# Fitting a minibinder to a helical BAG domain surface

How does a helix cover an oily strip while accommodating the charges along its rim? That is the problem posed by this site on a BAG domain-containing protein from Chromatiaceae, where leucines and valines lie among acidic and basic side chains.

Target sequence: MSMPAIQEQFPTTQVHSIESSPSTHDGSDHEQGWGLQRQQIAQHLLRDVETQRLPEALAIRKQVFSGEPITTAESDILAQMVKTVDQAAALMDDEQDLGNVRRGVAKLRDEILARASLN

Starting minibinder: SSEAERLLREMRRAFRRYEEEGDEEAAREIERLYRRYKRMGEDDLEYSIRQYLLYLRMKLRRRR

A model of the two together, with the target as the first chain:
Amino acid sequence: MSMPAIQEQFPTTQVHSIESSPSTHDGSDHEQGWGLQRQQIAQHLLRDVETQRLPEALAIRKQVFSGEPITTAESDILAQMVKTVDQAAALMDDEQDLGNVRRGVAKLRDEILARASLN
Amino acid sequence: SSEAERLLREMRRAFRRYEEEGDEEAAREIERLYRRYKRMGEDDLEYSIRQYLLYLRMKLRRRR
């Protein structure tokens, strides 16, 4: 079964025949479970997490664990890190390693927020 | 742990070789290092997240 995609709600009812190709198509005789565009977007999102969002969260963690309060802007940064991983997950098939990343960043956010509530 | 930190550094070096040169031996090295990391049971959250990310990013690029 190769279902995509982003482009698809139409293959459903109308019969538009699924046996054709293109386009775009899901309409092609082939559809990939992941299109190349989805993979490229997911790769970009995960690189952003590794190179920007996670470092920002770790810097916030250092400040909070040294006793500083968390600001609303910093809380939003933590939420955005988790959201970015969730967006990547929505583009990928069921991947255990992505589940590990999702659980890890959520746990990091929760630990920071929990420690901040005690400061 | 110092071992987890060392494995992460080695995985990053291998990832740069894979990314810059397409060296498939570097991808196999990342996979070997990742399996070793998983057997360690490392509990440091930063190292775990970074290693999961690097392995996942390698897998996605390899599927091209």

The 64-residue binder meets the site with its third helix. Each round makes one or more replacements in the current lead, the best design so far. All structures and outcomes here come from computation, not from experiment.

## The two ends of the binding helix

Round 1. Does the L45Y and R57H variant still hold onto the target as well as before?

Prediction: No, it holds on less well. Y45 keeps the leucine's contacts with target K107 and L108 and adds a hydrogen bond to E111. H57 escapes the like charge of target R47 but gives up the salt bridge to E50. That loss may outweigh the gains, though the two replacements cannot be judged separately.

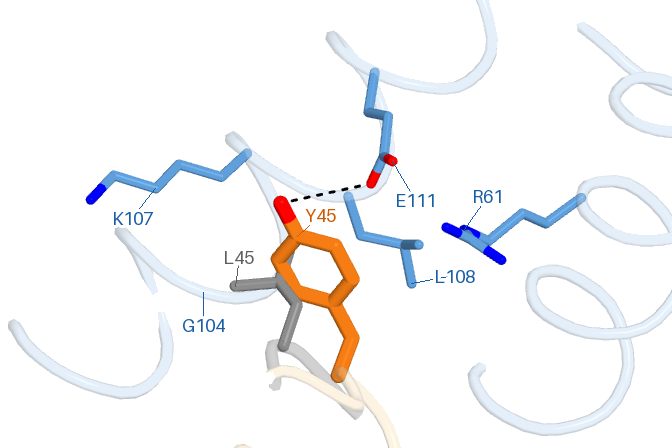
L45Y near target K107, L108 and E111, with the old side chain gray, the new one orange and target residues blue. Throughout, dashed lines are the polar contacts of just the one model drawn; a bond that most other predictions lack is treated as absent in the text.

Round 2. Do E46D and R63I give the target a stronger partner than the current lead?

Prediction: No, a far weaker one. Beforehand, binder E46 rests against target L58, and binder R63 only grazes target Q39. The variant cannot be placed reliably on the target, so there are no new contacts to explain the result.

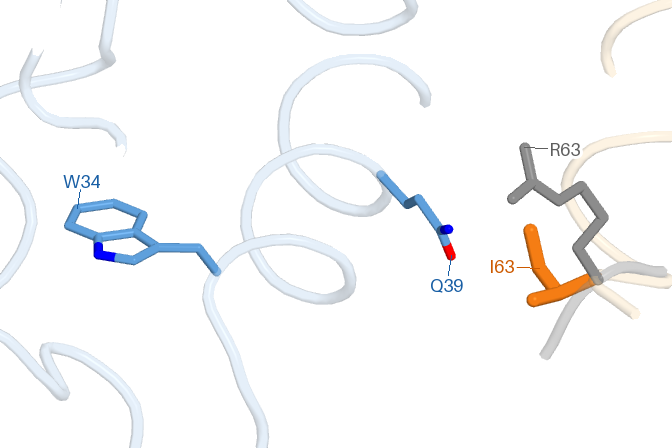
R63I with target W34 and Q39.

Round 3. How would binding shift if the binder took on L60V?

Prediction: It would probably strengthen. Valine still touches target Q43 and M92, while its backbone hydrogen bond moves from target Q43 to Q39. Binder L54 also gains contact with target E50, although binder L53 leaves target L46. The shorter side chain may let the helix settle more comfortably. L60V enters the current lead.

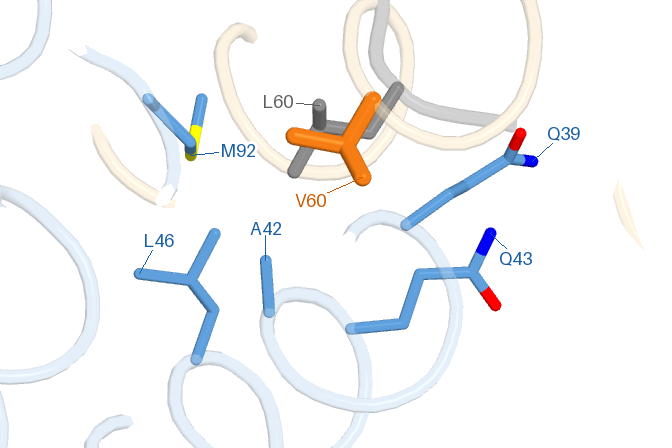
L60V among target Q39, Q43 and M92.

Round 4. Would the binder bind better or worse after L45V?

Prediction: Much worse, apparently. Leucine lies against target K107 and L108, whereas valine meets target L54, G104 and V105, with the binder sitting differently. In this version of the binder, leucine's reach may help hold the original arrangement.

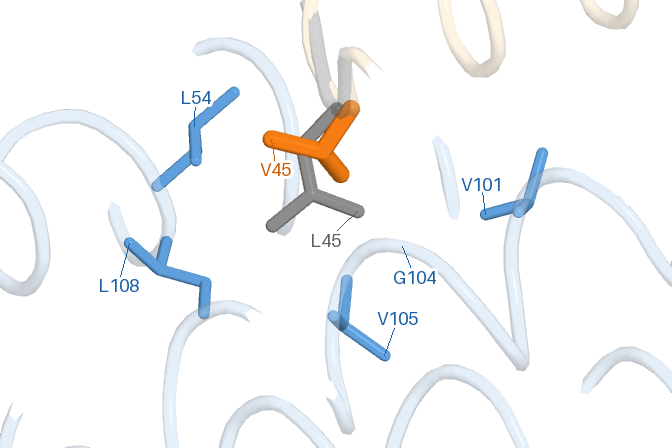
L45V near target L54, G104 and V105, with the old binder overlaid on the new pose.

## The rim of the site and the scaffold behind it

Round 5. Does the R50Y variant hold onto the target as well as the current lead does?

Prediction: Yes, about as well. Arginine touches target L54, and the tyrosine ring extends that contact to E50 and L58. Meanwhile binder Y52 loses target V101, so gain and loss may cancel. R50 stays.

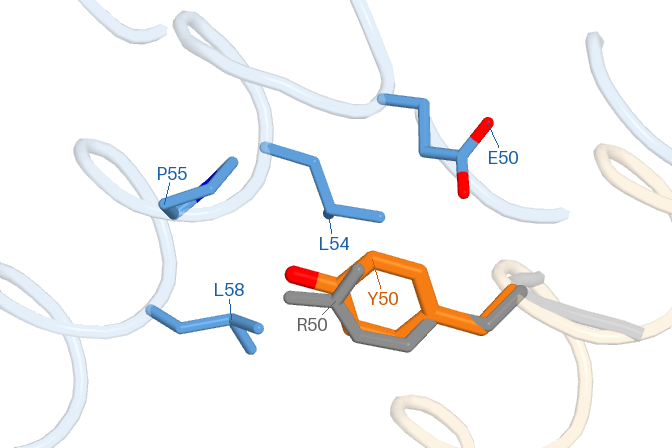
R50Y beside target E50, L54 and L58.

Round 6. Does E46D alone give the target a stronger partner?

Prediction: No, a much weaker one. Aspartate keeps the negative charge and still touches target L58, but the distant backbone hydrogen bond from binder V60 to target Q39 disappears. The local contacts explain little. Aspartate is shorter and less suited to helices than glutamate, which may also matter in round 2.

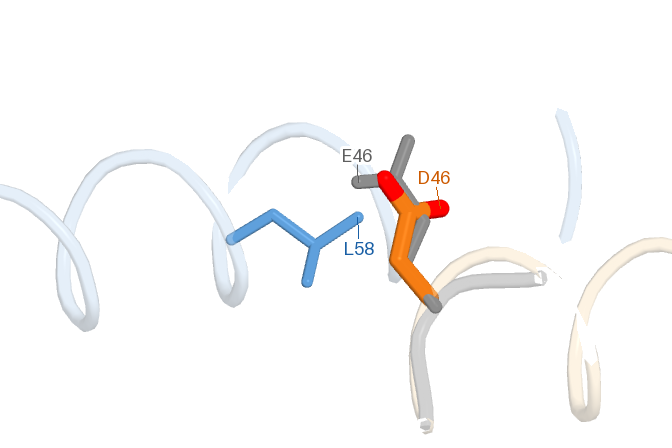
E46D beside target L58.

Round 7. How would binding shift with G22D and R50Y together?

Prediction: It would probably not shift. Binder position 22 lies in a loop and makes no lasting target contact as either residue. Y50 again spreads from target L54 onto E50 and L58, while binder Y52, L54 and R61 lose their respective contacts with target V101, E50 and Q43. This looks like another even trade, and neither replacement is kept.

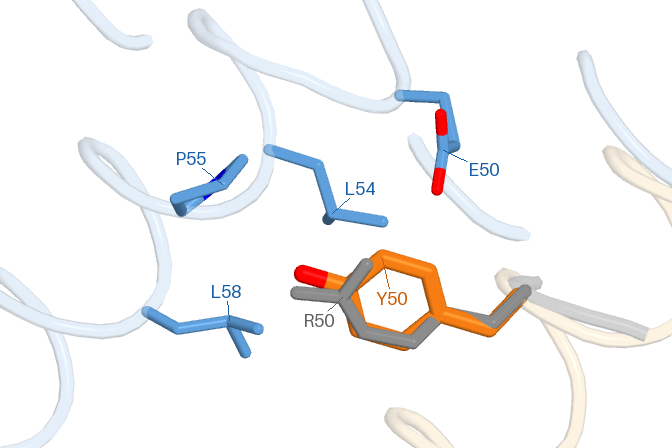
R50Y with target E50, L54, P55 and L58.

Round 8. Would the binder bind better or worse after L45V plus R50Y?

Prediction: Worse, apparently. V45 retains target L108 but no longer reaches K107. Y50 makes its broader contact, and binder Y52 again loses target V101. Since R50Y alone changes little and L45V alone is costly on this lead, valine is the likelier cause.

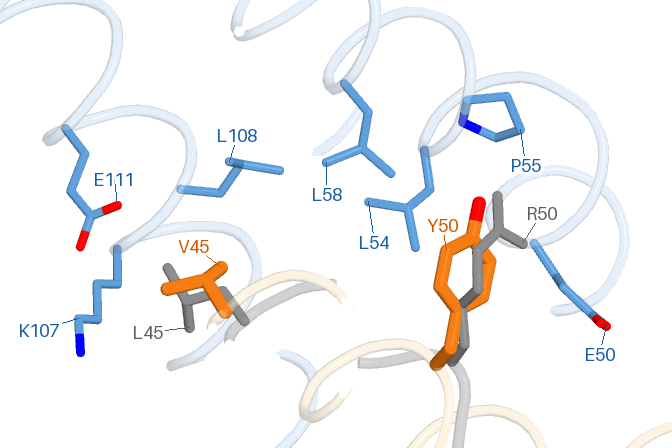
R50Y and L45V with target E50, L54, L58, K107 and L108.

Round 9. Does the M11L variant still hold on as well as before?

Prediction: No, it holds on far less well. Position 11 is in the binder's first helix, and neither residue steadily touches the target, so the contacts offer no explanation. Perhaps branched leucine disturbs internal packing that flexible methionine accommodates.

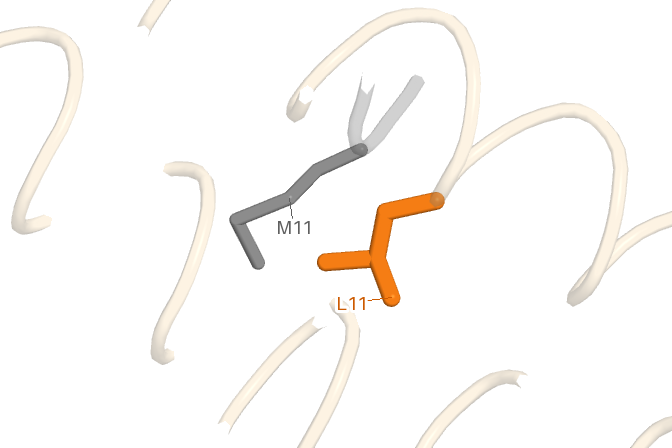
M11L in the binder, with no target residue near enough to draw.

## Around the acidic patch

Round 10. Does Y55I make the binder a stronger partner than the current lead?

Prediction: No, a far weaker one. Both side chains touch target D97, and binder L56 now does too. However, binder L54 loses target E50, and binder V60 loses its backbone hydrogen bond to target Q39. A broad ring with a polar tip may suit this acidic edge better than a purely oily branch.

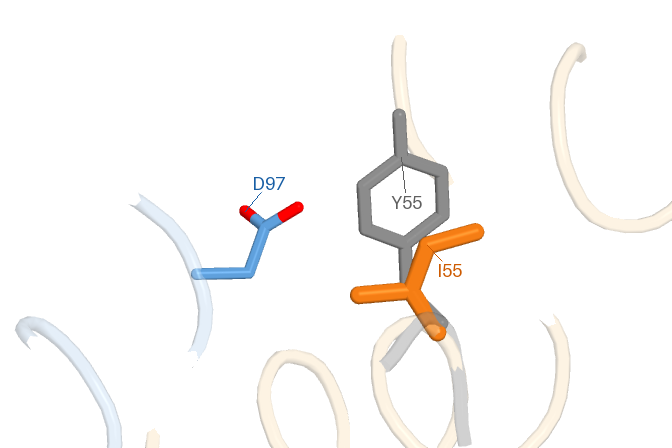
Y55I beside target D97.

Round 11. How would binding shift if the binder took on L56I and M58F?

Prediction: It would probably strengthen. I56 keeps target E95 and L98 and exchanges target L46 and M92 for D97. Binder L53 regains target L46, although some other contacts along the helix lapse. Binder position 58 has no steady target contact before or after, so phenylalanine might act through the binder's own packing. Neither replacement can take sole credit, and both join L60V in the current lead.

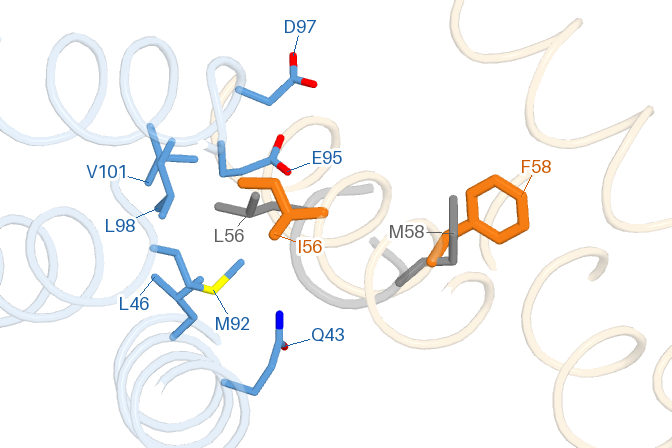
L56I and M58F with target L46, M92, E95, D97 and L98.

Round 12. Would the binder bind better or worse after Y52T and V60L?

Prediction: Worse, it seems. T52 keeps target V101 but trades N100 for D97, while L60 adds target M92 to Q39 and Q43. Binder Y55 loses target D97, and binder R63 loses its salt bridge to target E95. Removing the ring may hurt, as may undoing round 3, but the pair leaves their shares uncertain.

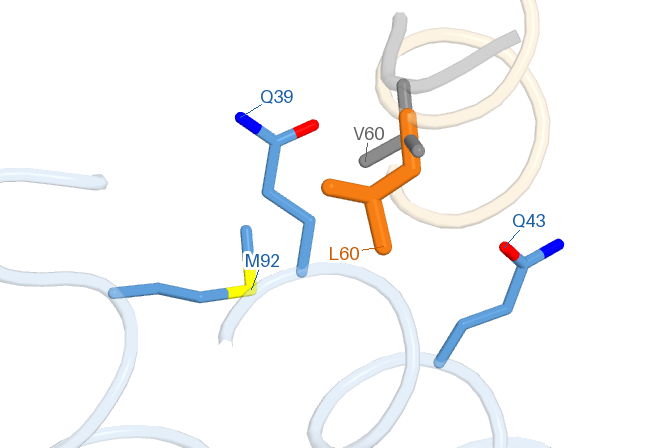
V60L among target Q39, Q43 and M92.

## The oily strip and its ends

Round 13. Does the E46F and L53Q variant hold onto the target as well as before?

Prediction: No, it holds on much less well. F46 spreads beyond target L58 to E50, L54 and P55, while Q53 keeps target L46 but loses E50 and V101. The binder shifts, pulling its L45 off target K107 and L108, and its K38 forms a salt bridge with target D97. A polar amide may fit the oily center poorly, or the new ring may draw the helix out of place.

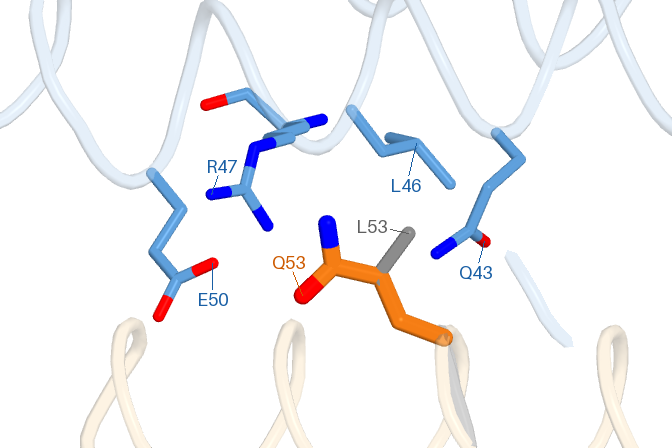
L53Q near target Q43, L46, R47 and E50, with the old binder overlaid on the new pose.

Round 14. Does I49V give the target a stronger partner?

Prediction: No, a much weaker one. Isoleucine touches target L54, G104 and V105, whereas valine touches target L54 and V101. Glycine's lack of a side chain leaves room on the target helix, and isoleucine's extra carbon plausibly helps fill it.

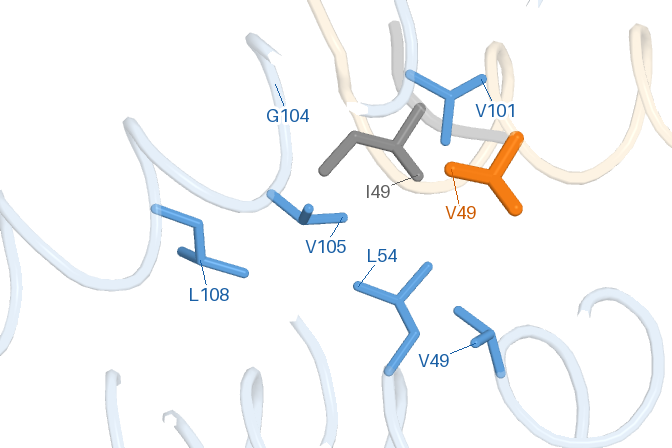
I49V among target L54, V101, G104 and V105.

Round 15. How would binding shift if the current lead now took on L45V?

Prediction: It would probably not shift. This time valine keeps both target K107 and L108. Binder D44 and E46 gain salt bridges to target R61, and binder K59 gains one to target D94, while binder K59 and R63 lose theirs to target E95. The contrast with round 4 suggests that valine's cost depends on the rest of the binder, which now carries I56 and F58. L45 stays.

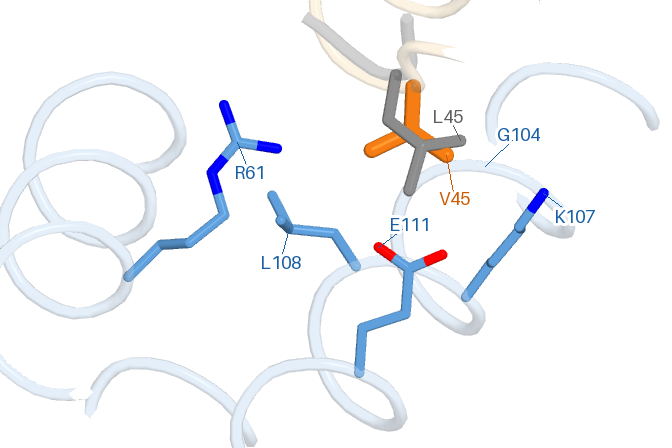
L45V near target R61, K107 and L108.

Round 16. Would the binder bind better or worse after V60A?

Prediction: Neither, it should be similar. Alanine keeps target Q43 but loses Q39, and binder R63 loses its bridge to target E95. New contacts from binder Y34 to target D97 and from binder I49 to target L108 may compensate. V60 stays.

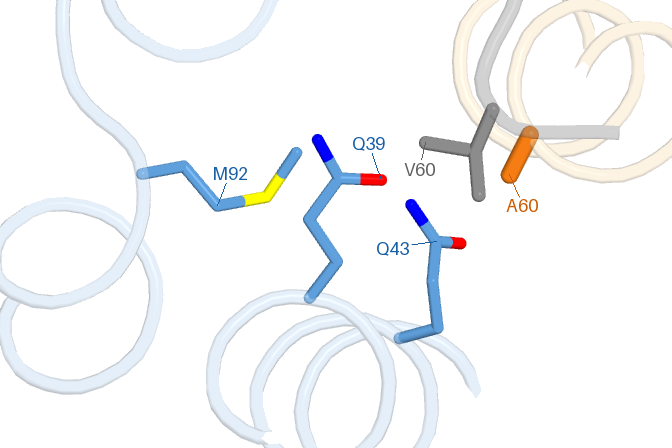
V60A with target Q39, Q43 and M92.

## The whole interface

The best design overall carries L56I, M58F and L60V. Its interface is modelled with confidence, and it is predicted to bind better than the start.

Final sequence: SSEAERLLREMRRAFRRYEEEGDEEAAREIERLYRRYKRMGEDDLEYSIRQYLLYIRFKVRRRR

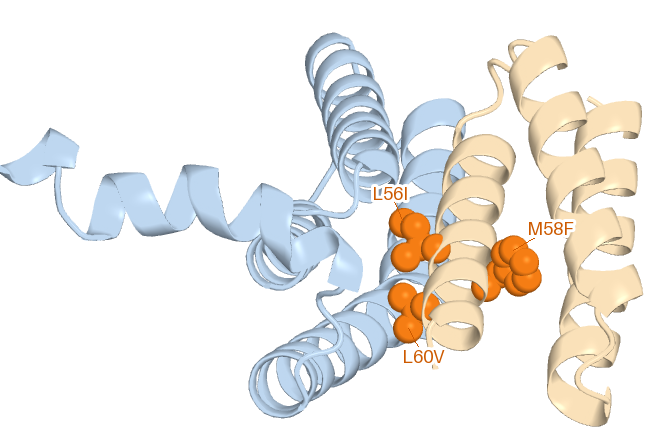
The final complex, with the target pale blue, the binder pale orange and the side chains of L56I, M58F and L60V as orange spheres.

So what does this target want? The predictions favor an aliphatic ridge on the binder: I49 reaching target G104 and V105, L53 against target L46 and V101, and I56, tested only alongside F58, against target L98. Binder position 60 does best with a compact side chain, valine or alanine, while leucine is the more dependable choice at 45.

Around that ridge, they favor keeping binder E46 against target L58, and Y52 and Y55 over target N100, V101 and D97. Positively charged binder R57, K59 and R63 complement the target's acidic E50, E95 and D97, whereas a ring at binder position 50 brings no expected gain. Above all, the predictions argue against assuming that a conservative replacement is safe: E46D, I49V and even M11L, away from the interface, each carry a large computed cost.